# Changing a minibinder against a MULE transposase domain

The target is a MULE transposase domain-containing protein from Macrosiphini.

Target sequence: MAYTYPWTSAESSMRKARRAHVPVLPETLNALGEMLEEQENLIQCKGHRFFQECIVDGNGQAHVMFACSEVINDVILNEGTELHADATFKVIPSMPKCRQLFIMHIIIQNHSVPICYIIMESKTQNAYLTVLTSFKSIFPNVKPSVIMTDYEVGLKNAFSIVYPDAILVSCWFHYVQASI

Starting binder sequence: NDFFDDFDDDIEDMEDEMESFREDLRDAVEENDLEELRDELEEAGFSEEFIDFIIDAVDEYLEDSDDDDDDDYEDFLDLLPVILAIIAFHIKNF

The two are predicted to dock like this:
């Protein structure tokens, strides 16, 4: 048939052209961070960016930070800032490079308010020091008087370096359960 | 010990809500139901511009994953719903 449809060939070419304009989906936390940096205004909380930074630690591992400045500003106006930190594996992707979701909370009126979410590829002292230093740089008005966290030596050390005036309190019960 | 119990309860509630939303998103993507995915993202409060970006990326990914490699499909299903669940939880509740 001399008038065989160019439609099929044209349709395939149009799909490939459209695909060239669509961003490649990230397969790693570092690639996700790069995509989020390029699309900085797409994810907002109360009119401000929610994605804050993709942070590479001293061992080359990537960590992705989300936080809302408006929520943080609302809760730090209270007297006696108490910060709680915990990690969970419940929501974490099963990808080999993702180790934990690290969440910091401020306690207000006996309720916890999550102020920062960090997807971490490692949980070494260097990783914690790196992400906490970045958090303090971005949110210098967060000045905890008390920090409550699991007994994890690397995390406690990082907190004591970044917030040297805070009283560190550890929860042995959570540490023992995690280590068993 | 009431203090530690209250904190643990708040953390568990947050984890359960994020997990529930993650599974809803994963199910929509796994079933290739882009209209349901859009509805879930709209209900969660994402902007129309972000939803359009996500829907376009998912649609393109699903066309490419028909090729040969189920590993790319599972990596996508592991990472994207988790990120969206964290964001959706926070913008819905705070």
């Amino acid at each position: 048939m001399a008038y065989t449809y160019p439609w099929t060939s044209a349709e395939s070419s149009m799909r490939k052209a459209r695909r060239a304009h669509v961003p490649v989906l990230p397969e790693t936390l570092n690639a996700l961070g790069e995509m989020l940096e390029e699309q900085e205004n797409l994810i907002q909380c109360k009119g401000h960016r929610f994605f804050q930074e993709c942070i590479v630690d001293g061992n080359g591992q990537a960590h992705v930070m989300f936080a809302c400045s408006e929520v943080i500003n609302d809760v730090i106006l209270n007297e006696g800032t108490e910060l709680h930190a915990d990690a969970t594996f419940k929501v974490i992707p099963s990808m080999p490079k993702c180790r934990q979701l690290f969440i910091m909370h401020i306690i207000i009126q006996n309720h916890s308010v999550p102020i920062c979410y960090i997807i971490m590829e490692s949980k070494t002292q260097n990783a914690y020091l790196t992400v906490l230093t970045s958090f303090k740089s971005i949110f210098p008005n967060v000045k905890p008087s008390v920090i409550m966290t699991d007994y994890e030596v690397g995390l406690k050390n990082a907190f004591s370096i970044v917030y040297p005036d805070a009283i560190l309190v550890s929860c042995w019960f959570h540490y023992v359960q995690a280590s068993i | 010990n009431d203090f530690f119990d209250d904190f643990d309860d708040d953390i568990e509630d947050m984890e359960d809500e994020m997990e529930s939303f993650r599974e809803d998103l994963r199910d929509a993507v796994e079933e290739n139901d882009l209209e349901e995915l859009r509805d879930e993202l709209e209900e969660a409060g994402f902007s129309e511009e972000f939803i359009d970006f996500i829907i376009d990326a998912v649609d393109e990914y699903l066309e490419d994953s028909d090729d040969d490699d189920d590993d790319d499909y599972e990596d996508f299903l592991d990472l994207l719903p988790v990120i969206l669940a964290i964001i959706a939880f926070h913008i819905k509740n705070f």

Every structure and effect described here is a computed prediction, and none has been measured in a binding experiment.

## Design 1

What happens when the binder has tryptophan in place of Phe3 and leucine in place of Phe89?

Result: The predicted effect is strongly negative, and the starting binder remains the baseline. Phe3, in the first helix, rests against the target's Glu82, His84 and Ile107, while Phe89, in the fourth, only grazes target Tyr117. The changed binder cannot be placed reliably on the target, so neither change can be singled out.

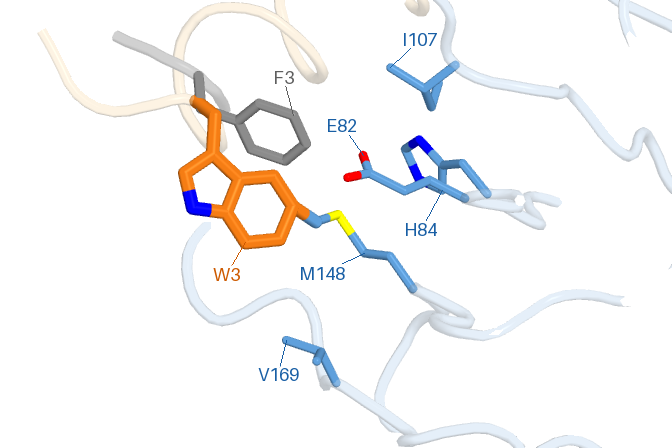
Tryptophan (orange) in place of Phe3 (gray), with target residues including Glu82, His84 and Ile107 in blue. Dashes in these pictures mark polar contacts in a single prediction; the text follows the consensus of the predictions, so the two can differ.

## Design 2

How does tryptophan in place of Phe89 fare alone?

Result: Predicted affinity falls. The larger ring makes fuller contact with the target's Tyr117, so the contacts do not explain the decline.

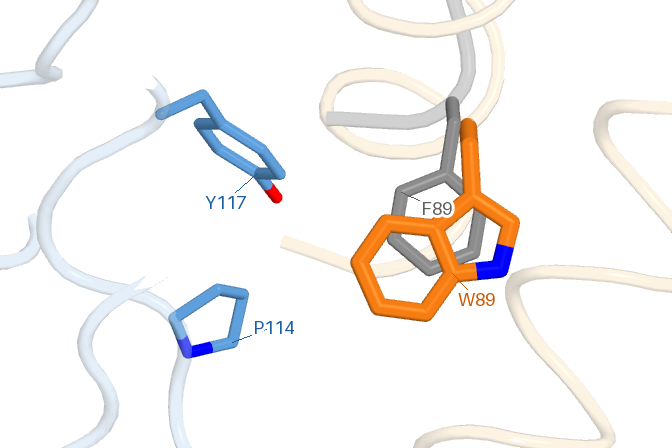
Tryptophan in place of Phe89, beside target Pro114 and Tyr117.

## Design 3

What follows from tryptophan in place of Arg22 and phenylalanine in place of Ile87?

Result: The pair is predicted to be damaging. Trp22 meets target Pro93, where arginine only brushed Val91 and Ile92. In the fourth helix, Ile87 touches the target's Ile43, Phe50 and Phe66, but phenylalanine loses Phe66. A rigid ring may fit this hydrophobic patch less well, though either change could be responsible.

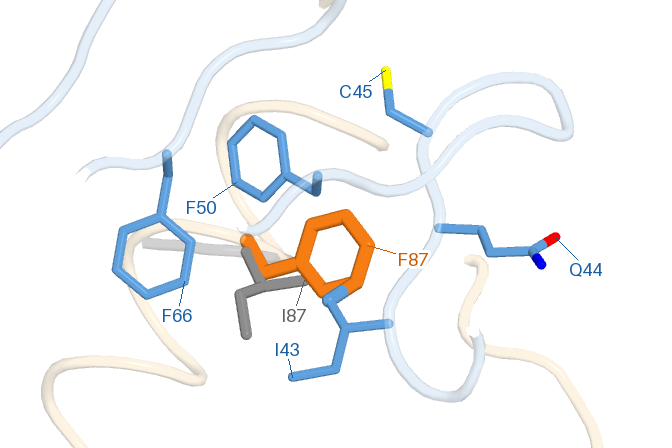
Phenylalanine in place of Ile87, near target Ile43, Phe50 and Phe66.

## Design 4

What about methionine in place of Phe4 and tyrosine in place of Asp72?

Result: The pair is predicted to be tolerated, with no real gain, and the baseline stands. Met4 keeps the contact with target Met148 and adds Phe173. Tyr72 removes a negative charge near target Glu27 but hardly touches that residue.

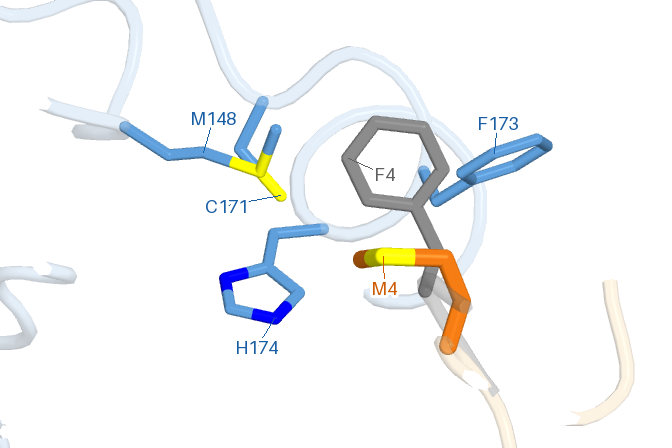
Methionine in place of Phe4, near target Met148 and Phe173.

## Design 5

What does isoleucine in place of Ala57, in the third helix, do?

Result: Predicted affinity rises, and this becomes the baseline. Alanine skims the target's Val22 and Leu25, and isoleucine only skims Met35. Farther away, binder Asp6 and Phe7 gain contacts with target Asn110 and His111, including a backbone hydrogen bond from Phe7 to Asn110, while contacts with His84 and His105 are lost. The larger side chain may help by altering how the whole binder sits.

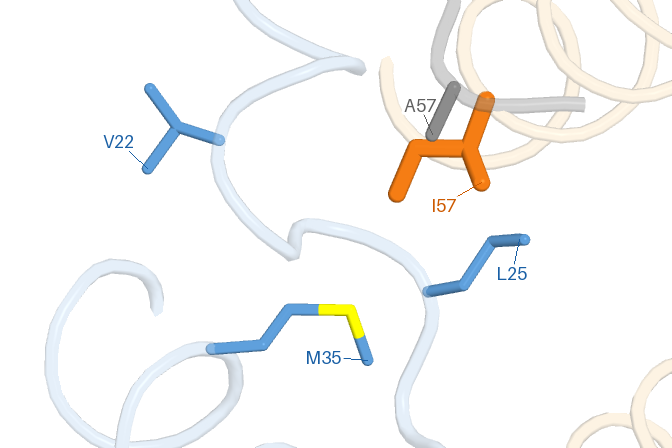
Isoleucine in place of Ala57, near target Val22, Leu25 and Met35.

## Design 6

How does the binder respond to lysine in place of Ser47 and leucine in place of Pro81?

Result: The pair is predicted to be advantageous, and both changes join the baseline. Ser47, in a loop, has no lasting target contact, whereas the longer lysine hydrogen-bonds to the backbone of target Asn41 and lies against Leu42. Neither residue at position 81 holds a contact, but removing proline may steady the fourth helix. Either change could supply the gain.

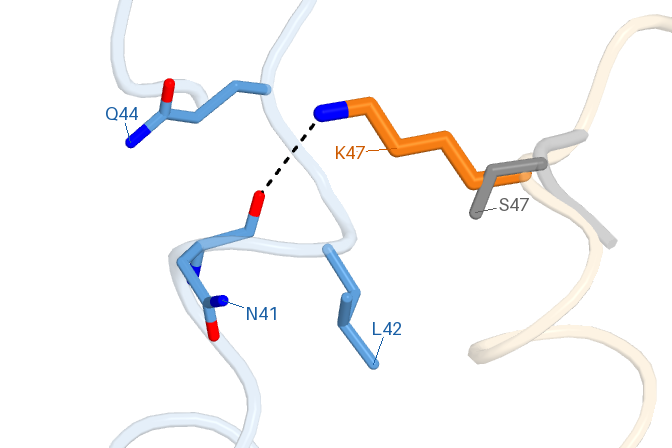
Lysine in place of Ser47, near target Asn41 and Leu42, with the old binder overlaid on the new pose.

## Design 7

What comes of leucine in place of Phe7 and phenylalanine in place of Glu49?

Result: Predicted affinity falls sharply. Phe7 touches the target's His84, Ile107, His111, Ser112 and Met148 and hydrogen-bonds to the Asn110 backbone. Leucine retains only Ile107 and Ser112. Position 49 meets target Leu42 either way, so losing the ring at position 7 is the likelier cause, though it is not tested alone.

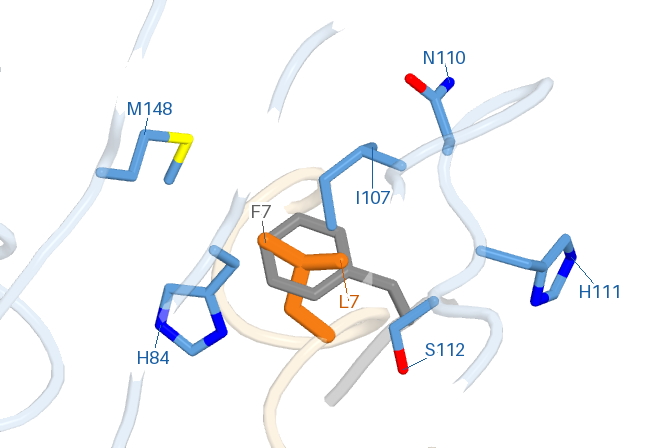
Leucine in place of Phe7, among target His84, Ile107, His111, Ser112 and Met148.

## Design 8

And tryptophan in place of Glu49, with tyrosine in place of Ile91?

Result: The predicted effect is negative. Trp49 lies against target Leu42, as glutamate does. Tyr91 trades a faint contact with target Cys45 for a hydrogen bond to the Gln44 backbone. These contacts leave the decline unexplained.

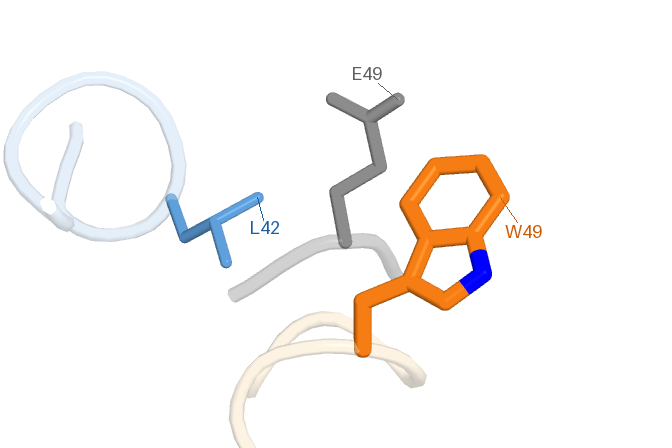
Tryptophan in place of Glu49, beside target Leu42.

## Design 9

What is the effect of phenylalanine in place of Asp6 and isoleucine in place of Met18?

Result: Together they are predicted to be damaging. Both keep their target partners, Asn110 and His111 for position 6 and Val91 for position 18. However, binder Phe7 loses its backbone hydrogen bond to target Asn110, and binder Asp10 loses its bond to target His111. One or both changes may unsettle the first helix against this stretch.

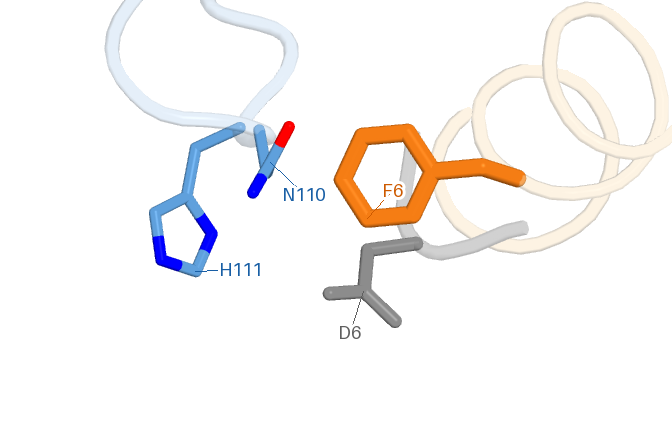
Phenylalanine in place of Asp6, beside target Asn110 and His111.

## Design 10

How does tyrosine in place of Met18 compare with the baseline?

Result: It is predicted to be severely damaging. Methionine touches the target's Val91, while tyrosine meets the target's Phe89 instead. Binder Glu15 loses contact with target Lys90, and Phe7 again loses its backbone bond. The bulky ring probably displaces a helix that flexible methionine lets settle.

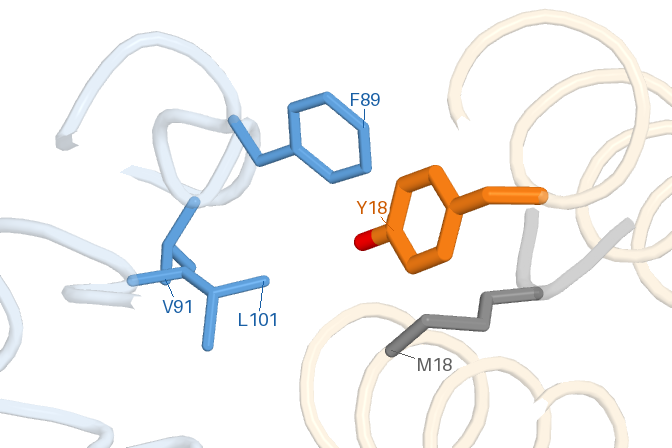
Tyrosine in place of Met18, near target Phe89, Val91 and Leu101.

## Design 11

What happens with phenylalanine in place of His90, in the fourth helix?

Result: Predicted affinity falls. Phenylalanine keeps histidine's contacts with the target's Cys45, Phe50 and Cys68 and adds Val71, so no lost contact accounts for this. Histidine's smaller, polar ring may suit the site better.

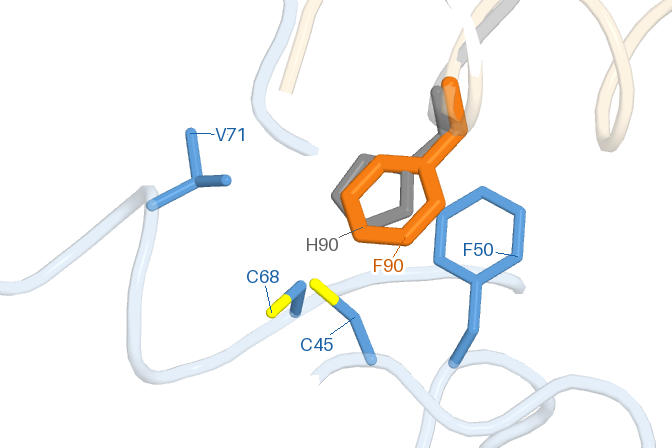
Phenylalanine in place of His90, among target Cys45, Phe50, Cys68 and Val71.

## Design 12

What about leucine in place of both Asp66 and His90?

Result: The predicted effect is large and negative. Position 66, in a loop, holds no target contact before or after. Leu90 keeps target Phe50 and gains Tyr117 but loses Cys45 and Cys68. This fits a preference for histidine, although Leu66 may contribute.

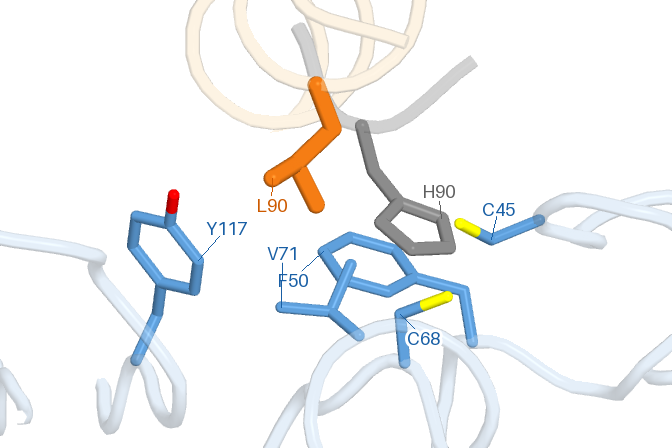
Leucine in place of His90, near target Cys45, Phe50, Cys68 and Tyr117.

## Design 13

What follows from asparagine in place of Glu49 and aspartate in place of Glu63?

Result: The pair is predicted to be damaging. Asn49 scarcely reaches target Leu42, and binder Lys47 loses its contact there too. Position 63 switches its salt bridge from target Arg19 to Arg15. Either shortened side chain could be responsible.

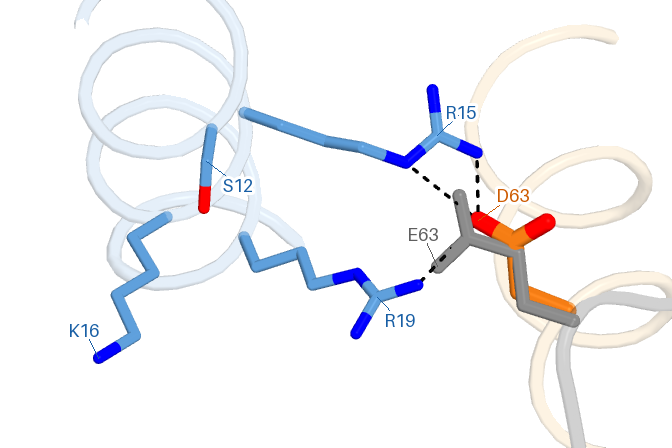
Aspartate in place of Glu63, near target Arg15 and Arg19.

## Design 14

What does lysine in place of Asp66 do?

Result: Predicted affinity is essentially unchanged, and the baseline stays. Neither side chain keeps a target contact, which probably explains why reversing the charge matters so little.

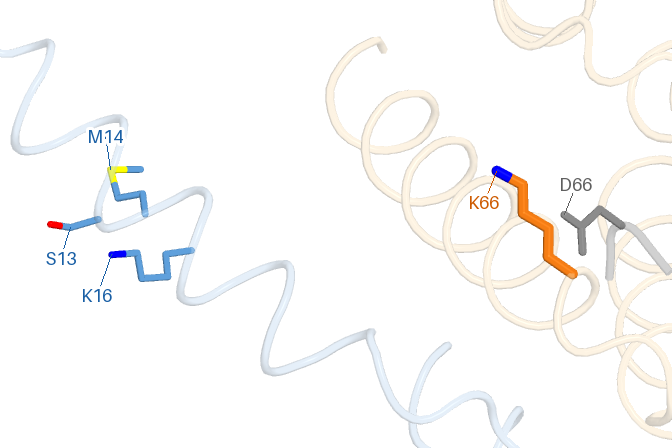
Lysine in place of Asp66, with target Ser13, Met14 and Lys16.

## Design 15

How do aspartate in place of Glu60 and tyrosine in place of Phe76 fare?

Result: The predicted effect is positive, and both enter the baseline. Glu60 only brushes the target, whereas Asp60 forms a salt bridge with target Arg19. Phe76 touches the target's Leu25, Pro26 and Leu32. Tyrosine keeps Leu25 and turns to Glu27 and Thr28, polar neighbours that may suit its hydroxyl. Binder Ile57 and Leu80 also gain contacts with target Pro23 and Leu25, respectively. The credit cannot be divided between the two changes.

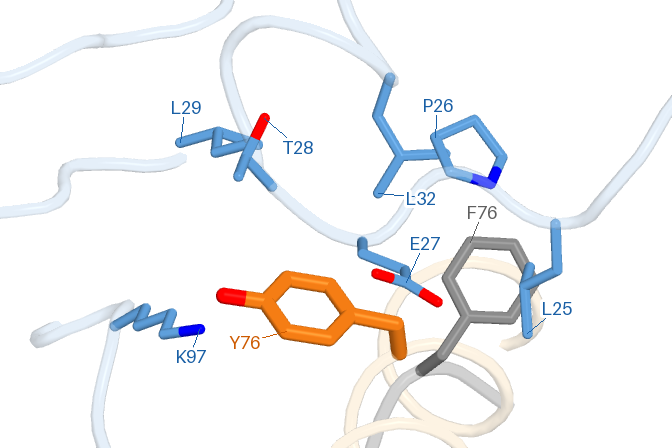
Tyrosine in place of Phe76, near target Leu25, Glu27 and Thr28.

## Design 16

What comes of arginine in place of Glu15 and histidine in place of Phe50?

Result: Predicted affinity falls steeply. Arg15 keeps the hydrogen bond to target Thr88 but leaves Lys90 for Phe89, and binder Asp16 loses its salt bridge to Lys90. His50 gains hydrogen bonds to the backbone of target Asn41 and Leu42 but gives up Ile43. Charge repulsion and lost hydrophobic contact are both plausible causes.

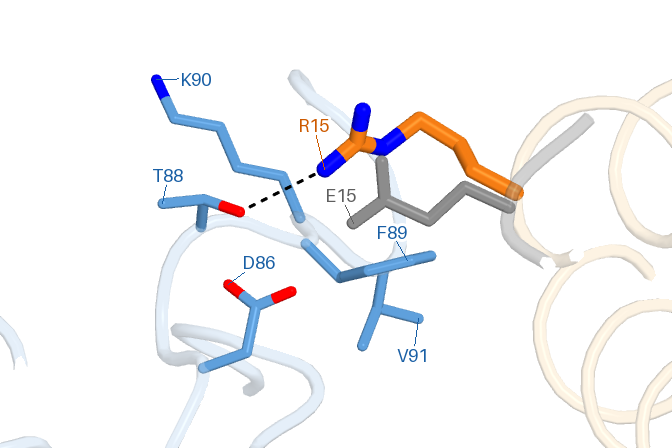
Arginine in place of Glu15, near target Thr88, Phe89 and Lys90.

## What the target wants from a binder

Design 15 is the best overall, carrying Lys47, Ile57, Asp60, Tyr76 and Leu81. It is predicted to bind far better than the starting binder, with a confidently modelled interface.

Final binder sequence: NDFFDDFDDDIEDMEDEMESFREDLRDAVEENDLEELRDELEEAGFKEEFIDFIIDIVDDYLEDSDDDDDDDYEDYLDLLLVILAIIAFHIKNF

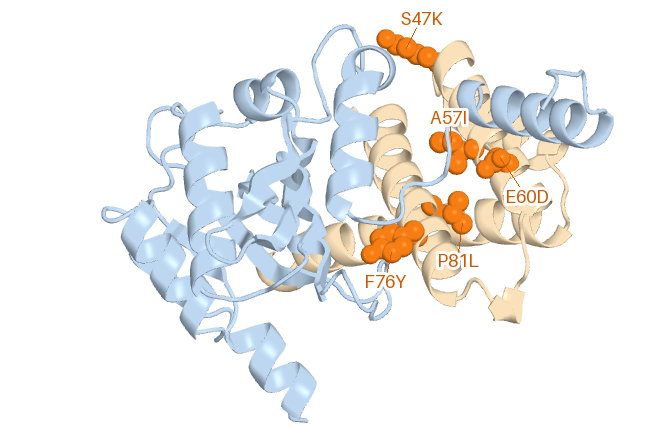
The final complex, with the target pale blue, the binder pale orange and side chains that differ from the start as orange spheres.

In the binder's first helix, the predictions favor aromatic Phe7 near target Ile107 and His111, flexible Met18 against Val91, and acidic residues at 15 and 16 facing Lys90.

Around the third helix, they favor long, polar Lys47 reaching the target's Asn41 backbone, hydrophobic Phe50 and Ile57 against target Ile43 and Leu25, and acidic Asp60 opposite Arg19.

In the fourth helix, they favor Tyr76 by target Leu25 and Thr28, and histidine at 90 by Cys45 and Cys68. Between them, aliphatic Leu79, Ile83, Ile86 and Ile87 cover the hydrophobic surface around target Leu32, Phe50, Phe66 and Ile119. Several of these preferences rest on paired changes or on contacts alone.

The clearest changes to avoid, according to the predictions, are tyrosine at 18, tryptophan at 89 and phenylalanine at 90. Shrinking Phe7 or placing positive charge beside target Lys90 also looks risky, and an added contact alone is no assurance of higher predicted affinity.